Designing a nanobody against a HicB family antitoxin

The target is a type II toxin-antitoxin system HicB family antitoxin from unclassified Planctomycetaceae, possibly a single domain of it.

Target sequence: MTNLSAKNGSEEFKPLPQAAAESPVFSLNVHVCRTGEGVEAQAANLPGFSCCAADERTALQKLLAAVKNHVAGCLARGEVIEWIDPPKEPEDGMQHRVIPFHL

Starting nanobody, numbered sequentially along the chain: QVQLQESGGGLVQAGGSLRLSCAASGNPRGLLVMGWYRQAPGKEREFVAAITWGGSTYYADSVKGRFTISRDNAKNTVYLQMNSLKPEDTAVYYCASLIRNYWGQGTQVTVSS

All structures and outcomes here are computed rather than measured, and real binding may differ.

The first step is N101K, and predicted binding is essentially unchanged. The pose shifts, but lysine at this CDR3 position lies against the target's Val80 just as asparagine does, and its charge finds no partner. The starting sequence remains the template, the best design so far, on which each new step is made.

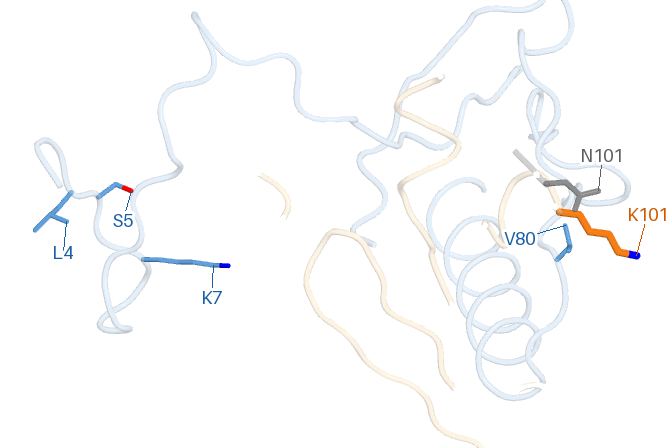
N101K near the target's Val80, with the old side chain in gray, the new one in orange and target residues in blue. Here and below, any dashes link polar atoms that lie close in one sampled model; the text follows the consensus of the predictions, so the two can differ.

With W53I, the nanobody is predicted to bind more weakly. In the template, Trp53 of CDR2 rests on the target's Ser23 and Pro24, whereas the variant cannot be placed reliably. A broad aromatic ring is a good partner for proline, and the smaller, branched isoleucine probably covers this surface less well. Trp53 stays.

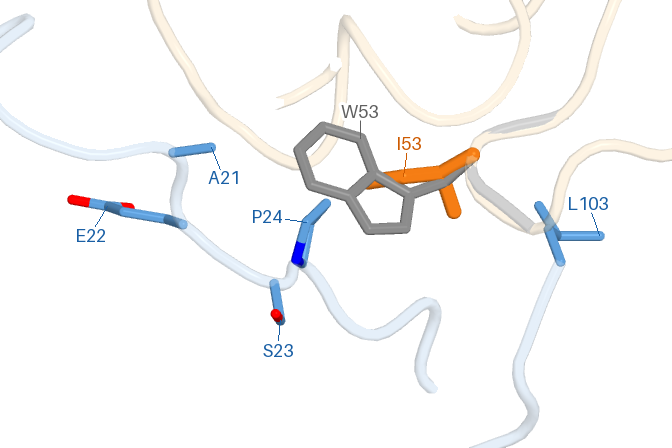
W53I laid onto the template's pose, near the target's Ser23 and Pro24.

Next comes L32F+L98E+Y102T, and predicted affinity decreases sharply. No dependable complex emerges, so only the old contacts offer clues. Leu32 of CDR1 sits among the target's Pro24, Phe26 and Leu103. Leu98 of CDR3 touches the target's Gly78 and forms a backbone hydrogen bond with Ile81, while the binder's Tyr102 has no lasting contact. Extra bulk at 32 or charge at 98 could be responsible, and the set is dropped.

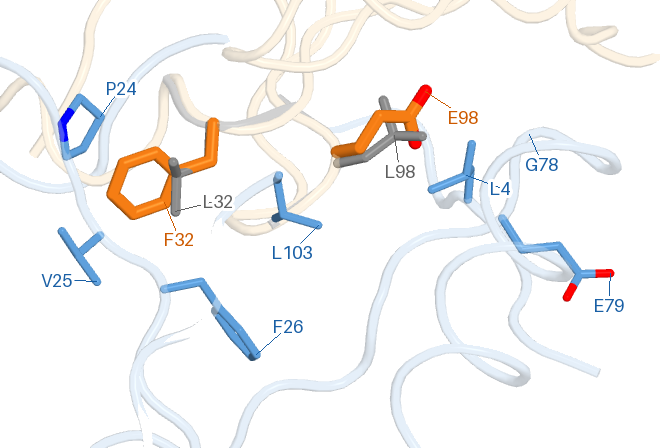
L32F and L98E laid onto the template's pose, near the target's Pro24, Phe26, Gly78 and Leu103.

For P28L+L32S+L98E, predicted binding is also greatly reduced, again without a reliable pose. Pro28 of CDR1 only grazes the target's Glu22 and Pro24, but serine at 32 removes much of a well-placed hydrophobic side chain. Glu98 is common to this step and the previous one, which makes it a suspect, although neither isolates it. The template is unchanged.

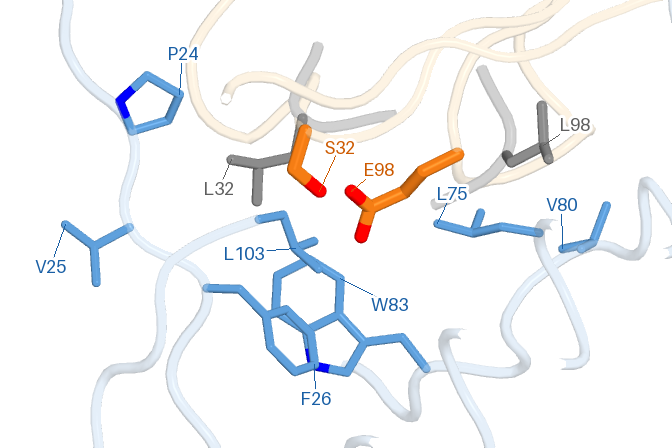
L32S and L98E laid onto the template's pose, near the target's Pro24, Phe26, Leu75 and Leu103.

The combination R29F+W53K+R100L is predicted to bind more weakly. Phe29 in CDR1 settles against the target's Trp83, which arginine only brushed, and Lys53 hydrogen-bonds to the target's Ser23 but leaves Pro24. Leu100 in CDR3 cannot keep arginine's salt bridge to the target's Asp85. As the pose shifts, the binder's Ile99 gains Phe26, but its Leu32 loses Pro24 and Leu103 and its Leu98 loses Gly78. The gains apparently fail to cover the losses, and nothing is kept.

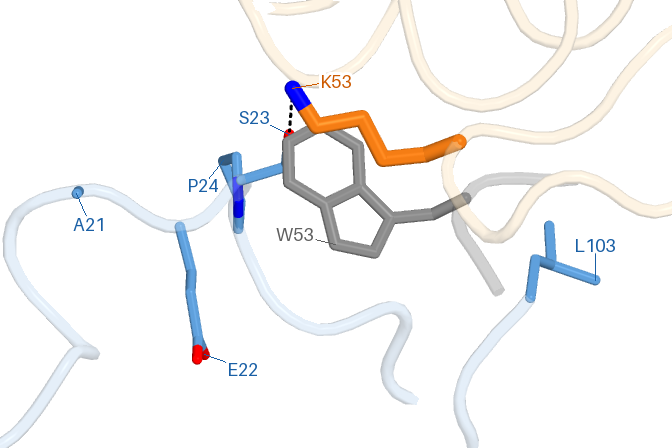
W53K near the target's Ser23 and Pro24.

I99M follows, and predicted binding is improved. Isoleucine at this CDR3 position touches the target's Ile81 and Trp83. Methionine gives up Ile81, keeps Trp83 and reaches Phe26 and Leu103. The pose adjusts, bringing the binder's Val33 onto Leu103 and easing its Asn101 away from Val80. A longer, flexible, unbranched side chain seems to fit this hydrophobic cluster better. The variant becomes the template.

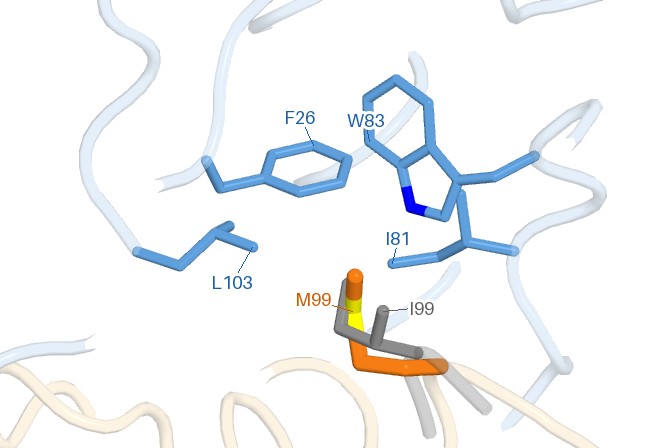
I99M among the target's Phe26, Ile81, Trp83 and Leu103.

Predicted affinity decreases with P28I+R29S+W53I. In the new template, Pro28 meets the target's Pro24, and Arg29 lies on Phe26 and pairs with Asp85. Neither Ile28 nor Ser29 holds a contact, though Ile53 still reaches Pro24. Elsewhere, the binder's Met99 and Asn101 pick up Ile81 and Val80, while its Leu32, Val33 and Leu98 lose Pro24, Leu103 and Gly78, respectively. W53I is unfavorable alone and may contribute here too. The set is discarded.

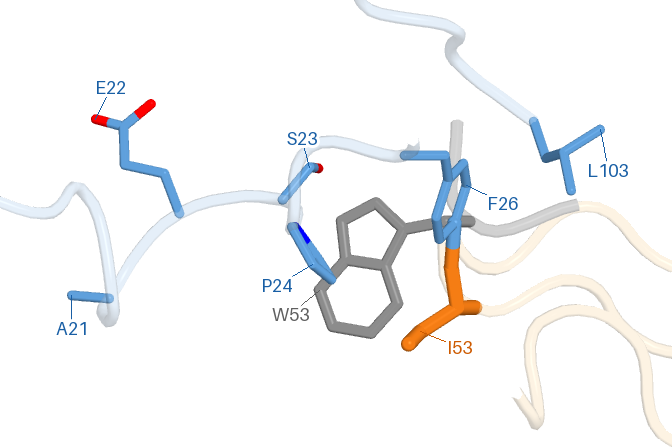
W53I near the target's Ser23, Pro24 and Leu103.

The design carrying G54R+R100K+N101P is predicted to bind more tightly. Arg54 in CDR2 keeps glycine's backbone hydrogen bond with the target's Leu103 and adds packing against His102 and Leu103. Lys100 forms a salt bridge with the target's Asp85, which Arg100 scarcely reaches in the template. Pro101, like asparagine, only skims Val80, and the binder's Leu98 gains Leu75. The added packing and restored charge pair are both plausible causes, and the whole set enters the template.

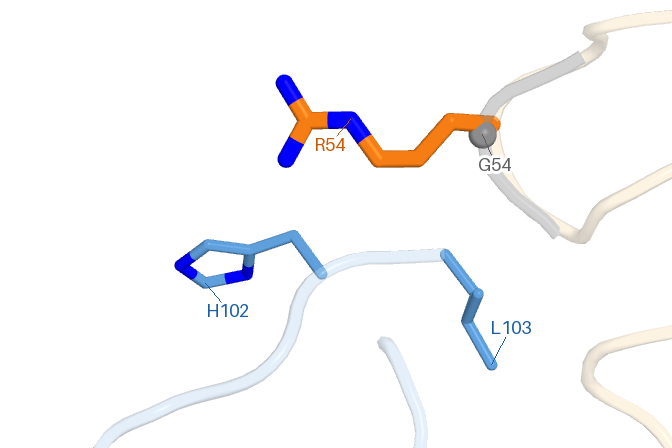
G54R beside the target's His102 and Leu103.

Under V33Y, predicted binding is reduced. Valine at this CDR1 position touches the target's Leu75 and Leu103, and tyrosine extends to Val71 and Ile81 as well. However, the binder's Leu32 and Met99 both lose Leu103, and its Arg54 loses the backbone hydrogen bond to that residue. The large ring probably crowds Leu103 away from these partners, so a residue can gain contacts at the expense of the interface. Val33 is retained.

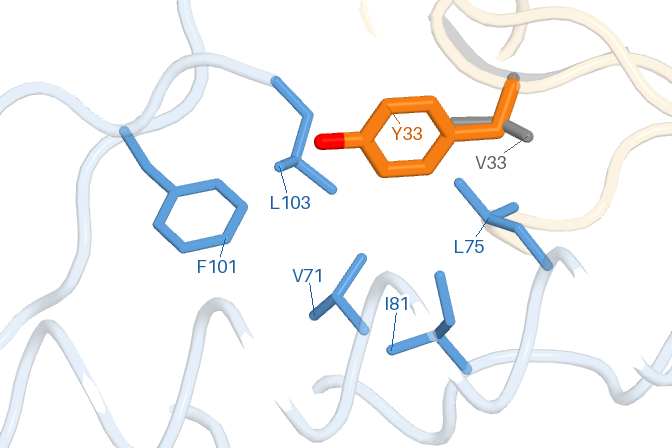
V33Y among the target's Val71, Leu75, Ile81 and Leu103.

W53M+L98V+M99I is predicted to bind far more weakly. The variant has no trustworthy placement. It removes the ring that lies on the target's Ser23 and Pro24, shortens the side chain against Leu75 and Gly78, and takes away the methionine that reaches Phe26 and Leu103. Any of these could matter, and none is adopted.

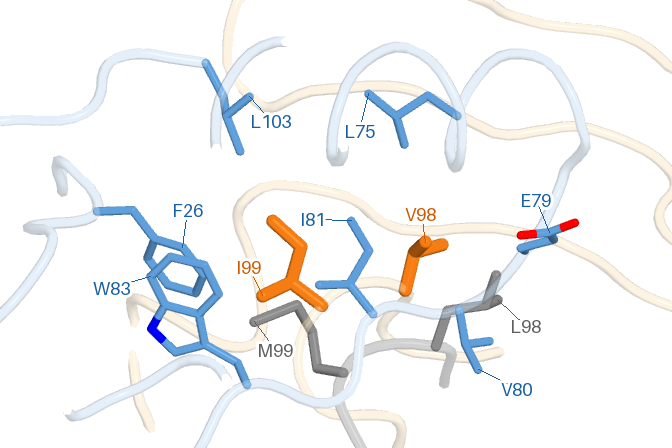
L98V and M99I near the target's Phe26, Leu75, Ile81, Trp83 and Leu103.

With P28I+R29I+S56T, predicted affinity increases. Ile28 keeps proline's contact with the target's Pro24. Arg29 lies against the target's Val25 in this template, while Ile29 meets Phe26, a suitable neighbor for a hydrophobic side chain. Position 56 in CDR2 has no stable contact before or after. The Phe26 contact may help, but these modest differences do not establish the cause. All three substitutions are carried forward.

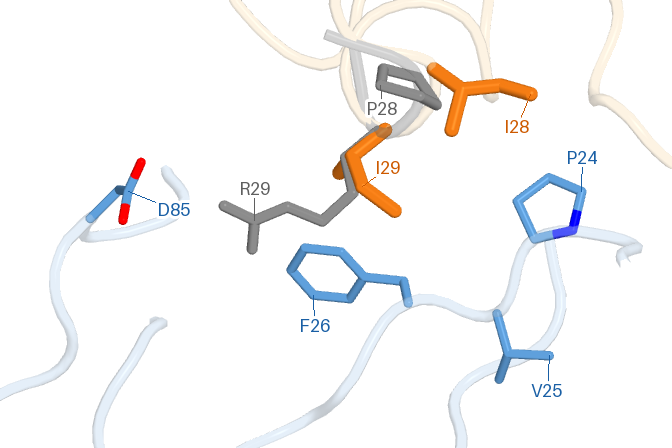
P28I and R29I near the target's Pro24, Val25 and Phe26.

The single substitution Y58D greatly reduces predicted binding. Tyr58 of CDR2 covers Leu75 and Ala76 on a target helix, and with aspartate no reliable complex is found. A short, charged side chain is probably a poor replacement for a ring on this nonpolar surface. The template keeps its tyrosine.

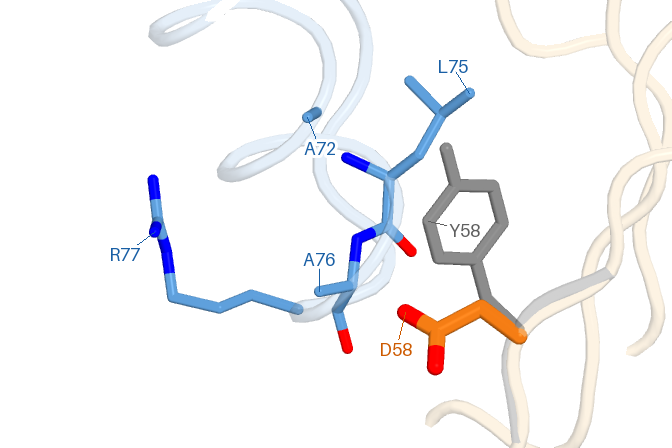
Y58D laid onto the template's pose, near the target's Leu75 and Ala76.

I28P+M99I+K100R comes next, and predicted affinity decreases steeply. The pose becomes uncertain, so the template's contacts with the target, from Ile28 to Pro24, Met99 to the hydrophobic cluster and Lys100 to Asp85, cannot be followed. Each substitution restores a starting residue, but now in a changed setting. Losing methionine is a likely contributor, given its benefit when introduced alone. The reversions are set aside.

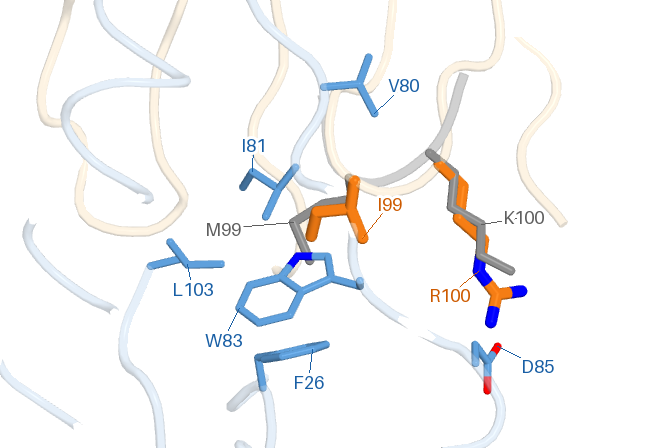
M99I and K100R laid onto the template's pose, near the target's Phe26, Trp83, Asp85 and Leu103.

The variant Y58F+L98F+P101L is predicted to bind much more weakly. Phe58 and Phe98 keep their predecessors' contacts, and Leu101 lies more firmly on the target's Val80. Yet the pose shifts: the binder's Ile29 loses Phe26, and its Leu32 and Val33 lose Leu103. In exchange, Leu32 meets the target's Val25, Val33 meets Phe26, and Thr56 hydrogen-bonds to the backbone of Leu103. Disturbed CDR1 packing may play a part, but the contacts do not explain so large a loss. The template stands.

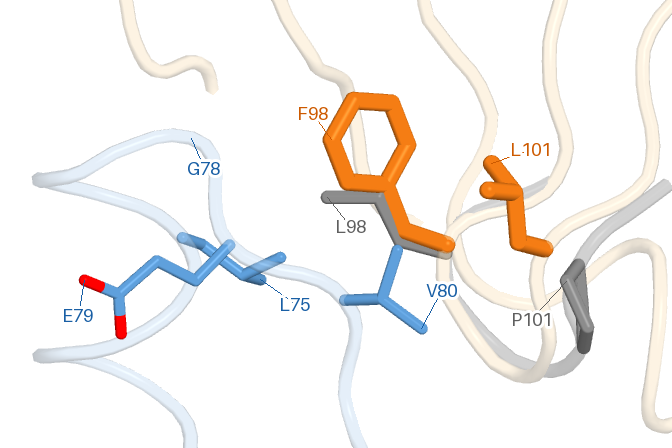
L98F and P101L near the target's Leu75, Gly78 and Val80, with the template laid onto the new pose.

For M99I+K100P+P101R, predicted binding is strongly reduced, and no credible pose results. Besides giving up Met99, the binder loses the charge that pairs with the target's Asp85. Moving proline from 101, at the edge of the target's Val80, to 100 could also reshape CDR3. These substitutions are not kept.

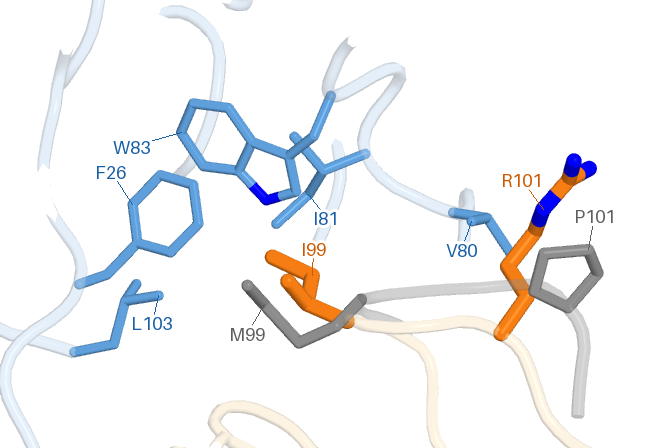
M99I and P101R laid onto the template's pose, near the target's Phe26, Val80, Trp83 and Leu103.

With I28Y+A50N+Y58H, predicted affinity decreases substantially. Tyr28 keeps the target's Pro24 and adds Pro17. Asn50 in CDR2 hydrogen-bonds to the backbone of Leu75, which alanine hardly touches, and His58 stays on Leu75 and Ala76. The pose moves, and the binder's Met99 and Pro101 gain Ile81 and Val80. Meanwhile its Val33 loses Leu103, and the framework residues Tyr37 and Phe47 lose their packing on the target's Gly78 and Arg77, respectively. Those losses may outweigh the gains, and the set is dropped.

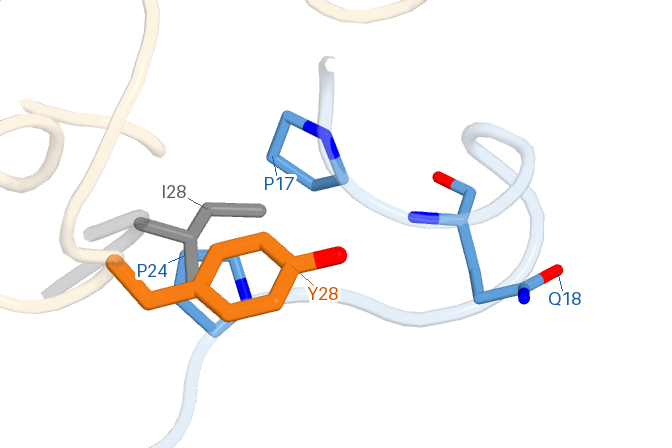
I28Y near the target's Pro17 and Pro24, with the template laid onto the new pose.

The best design overall is the template carrying P28I+R29I+G54R+S56T+I99M+R100K+N101P. It is predicted to bind far more tightly than the starting nanobody, with a confidently modelled interface.

Final sequence: QVQLQESGGGLVQAGGSLRLSCAASGNIIGLLVMGWYRQAPGKEREFVAAITWRGTTYYADSVKGRFTISRDNAKNTVYLQMNSLKPEDTAVYYCASLMKPYWGQGTQVTVSS

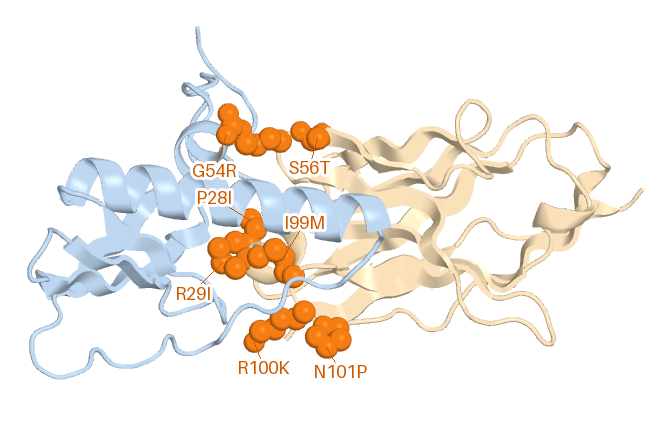
The final complex, with the target in pale blue, the binder in pale orange and side chains that differ from the start as orange spheres.

The predictions favor a binder that closely fits the target's hydrophobic patch of Pro24, Phe26, Trp83 and Leu103. The clearest preferences, each supported by a single substitution, are flexible methionine over isoleucine at binder position 99, small valine over tyrosine at 33, and tryptophan over isoleucine at 53. Leu32 lies in the same patch, and Ile28 and Ile29 line its edge, although their individual contributions are unknown.

On the target's stretch from Leu75 to Ile81, the favored binder places Tyr58 over Leu75 and Ala76, Phe47 against Arg77 and Gly78, and Tyr37 within hydrogen-bonding distance of the Gly78 backbone. Its Leu98 adds nonpolar packing and a backbone hydrogen bond to Ile81. Lys100 supplies a positive charge for the target's Asp85, and Arg54 lies along His102 and Leu103 while keeping its backbone hydrogen bond, though both arrive in the same step.

The predictions argue against bulk that disturbs the target's Leu103, a short acidic residue at binder position 58, and giving up Trp53 or Met99. Every variant that replaces Leu32 or Leu98 also fares much worse, though always with other substitutions present. The favored designs add contacts while preserving the existing hold on the target's Leu103 and Gly78.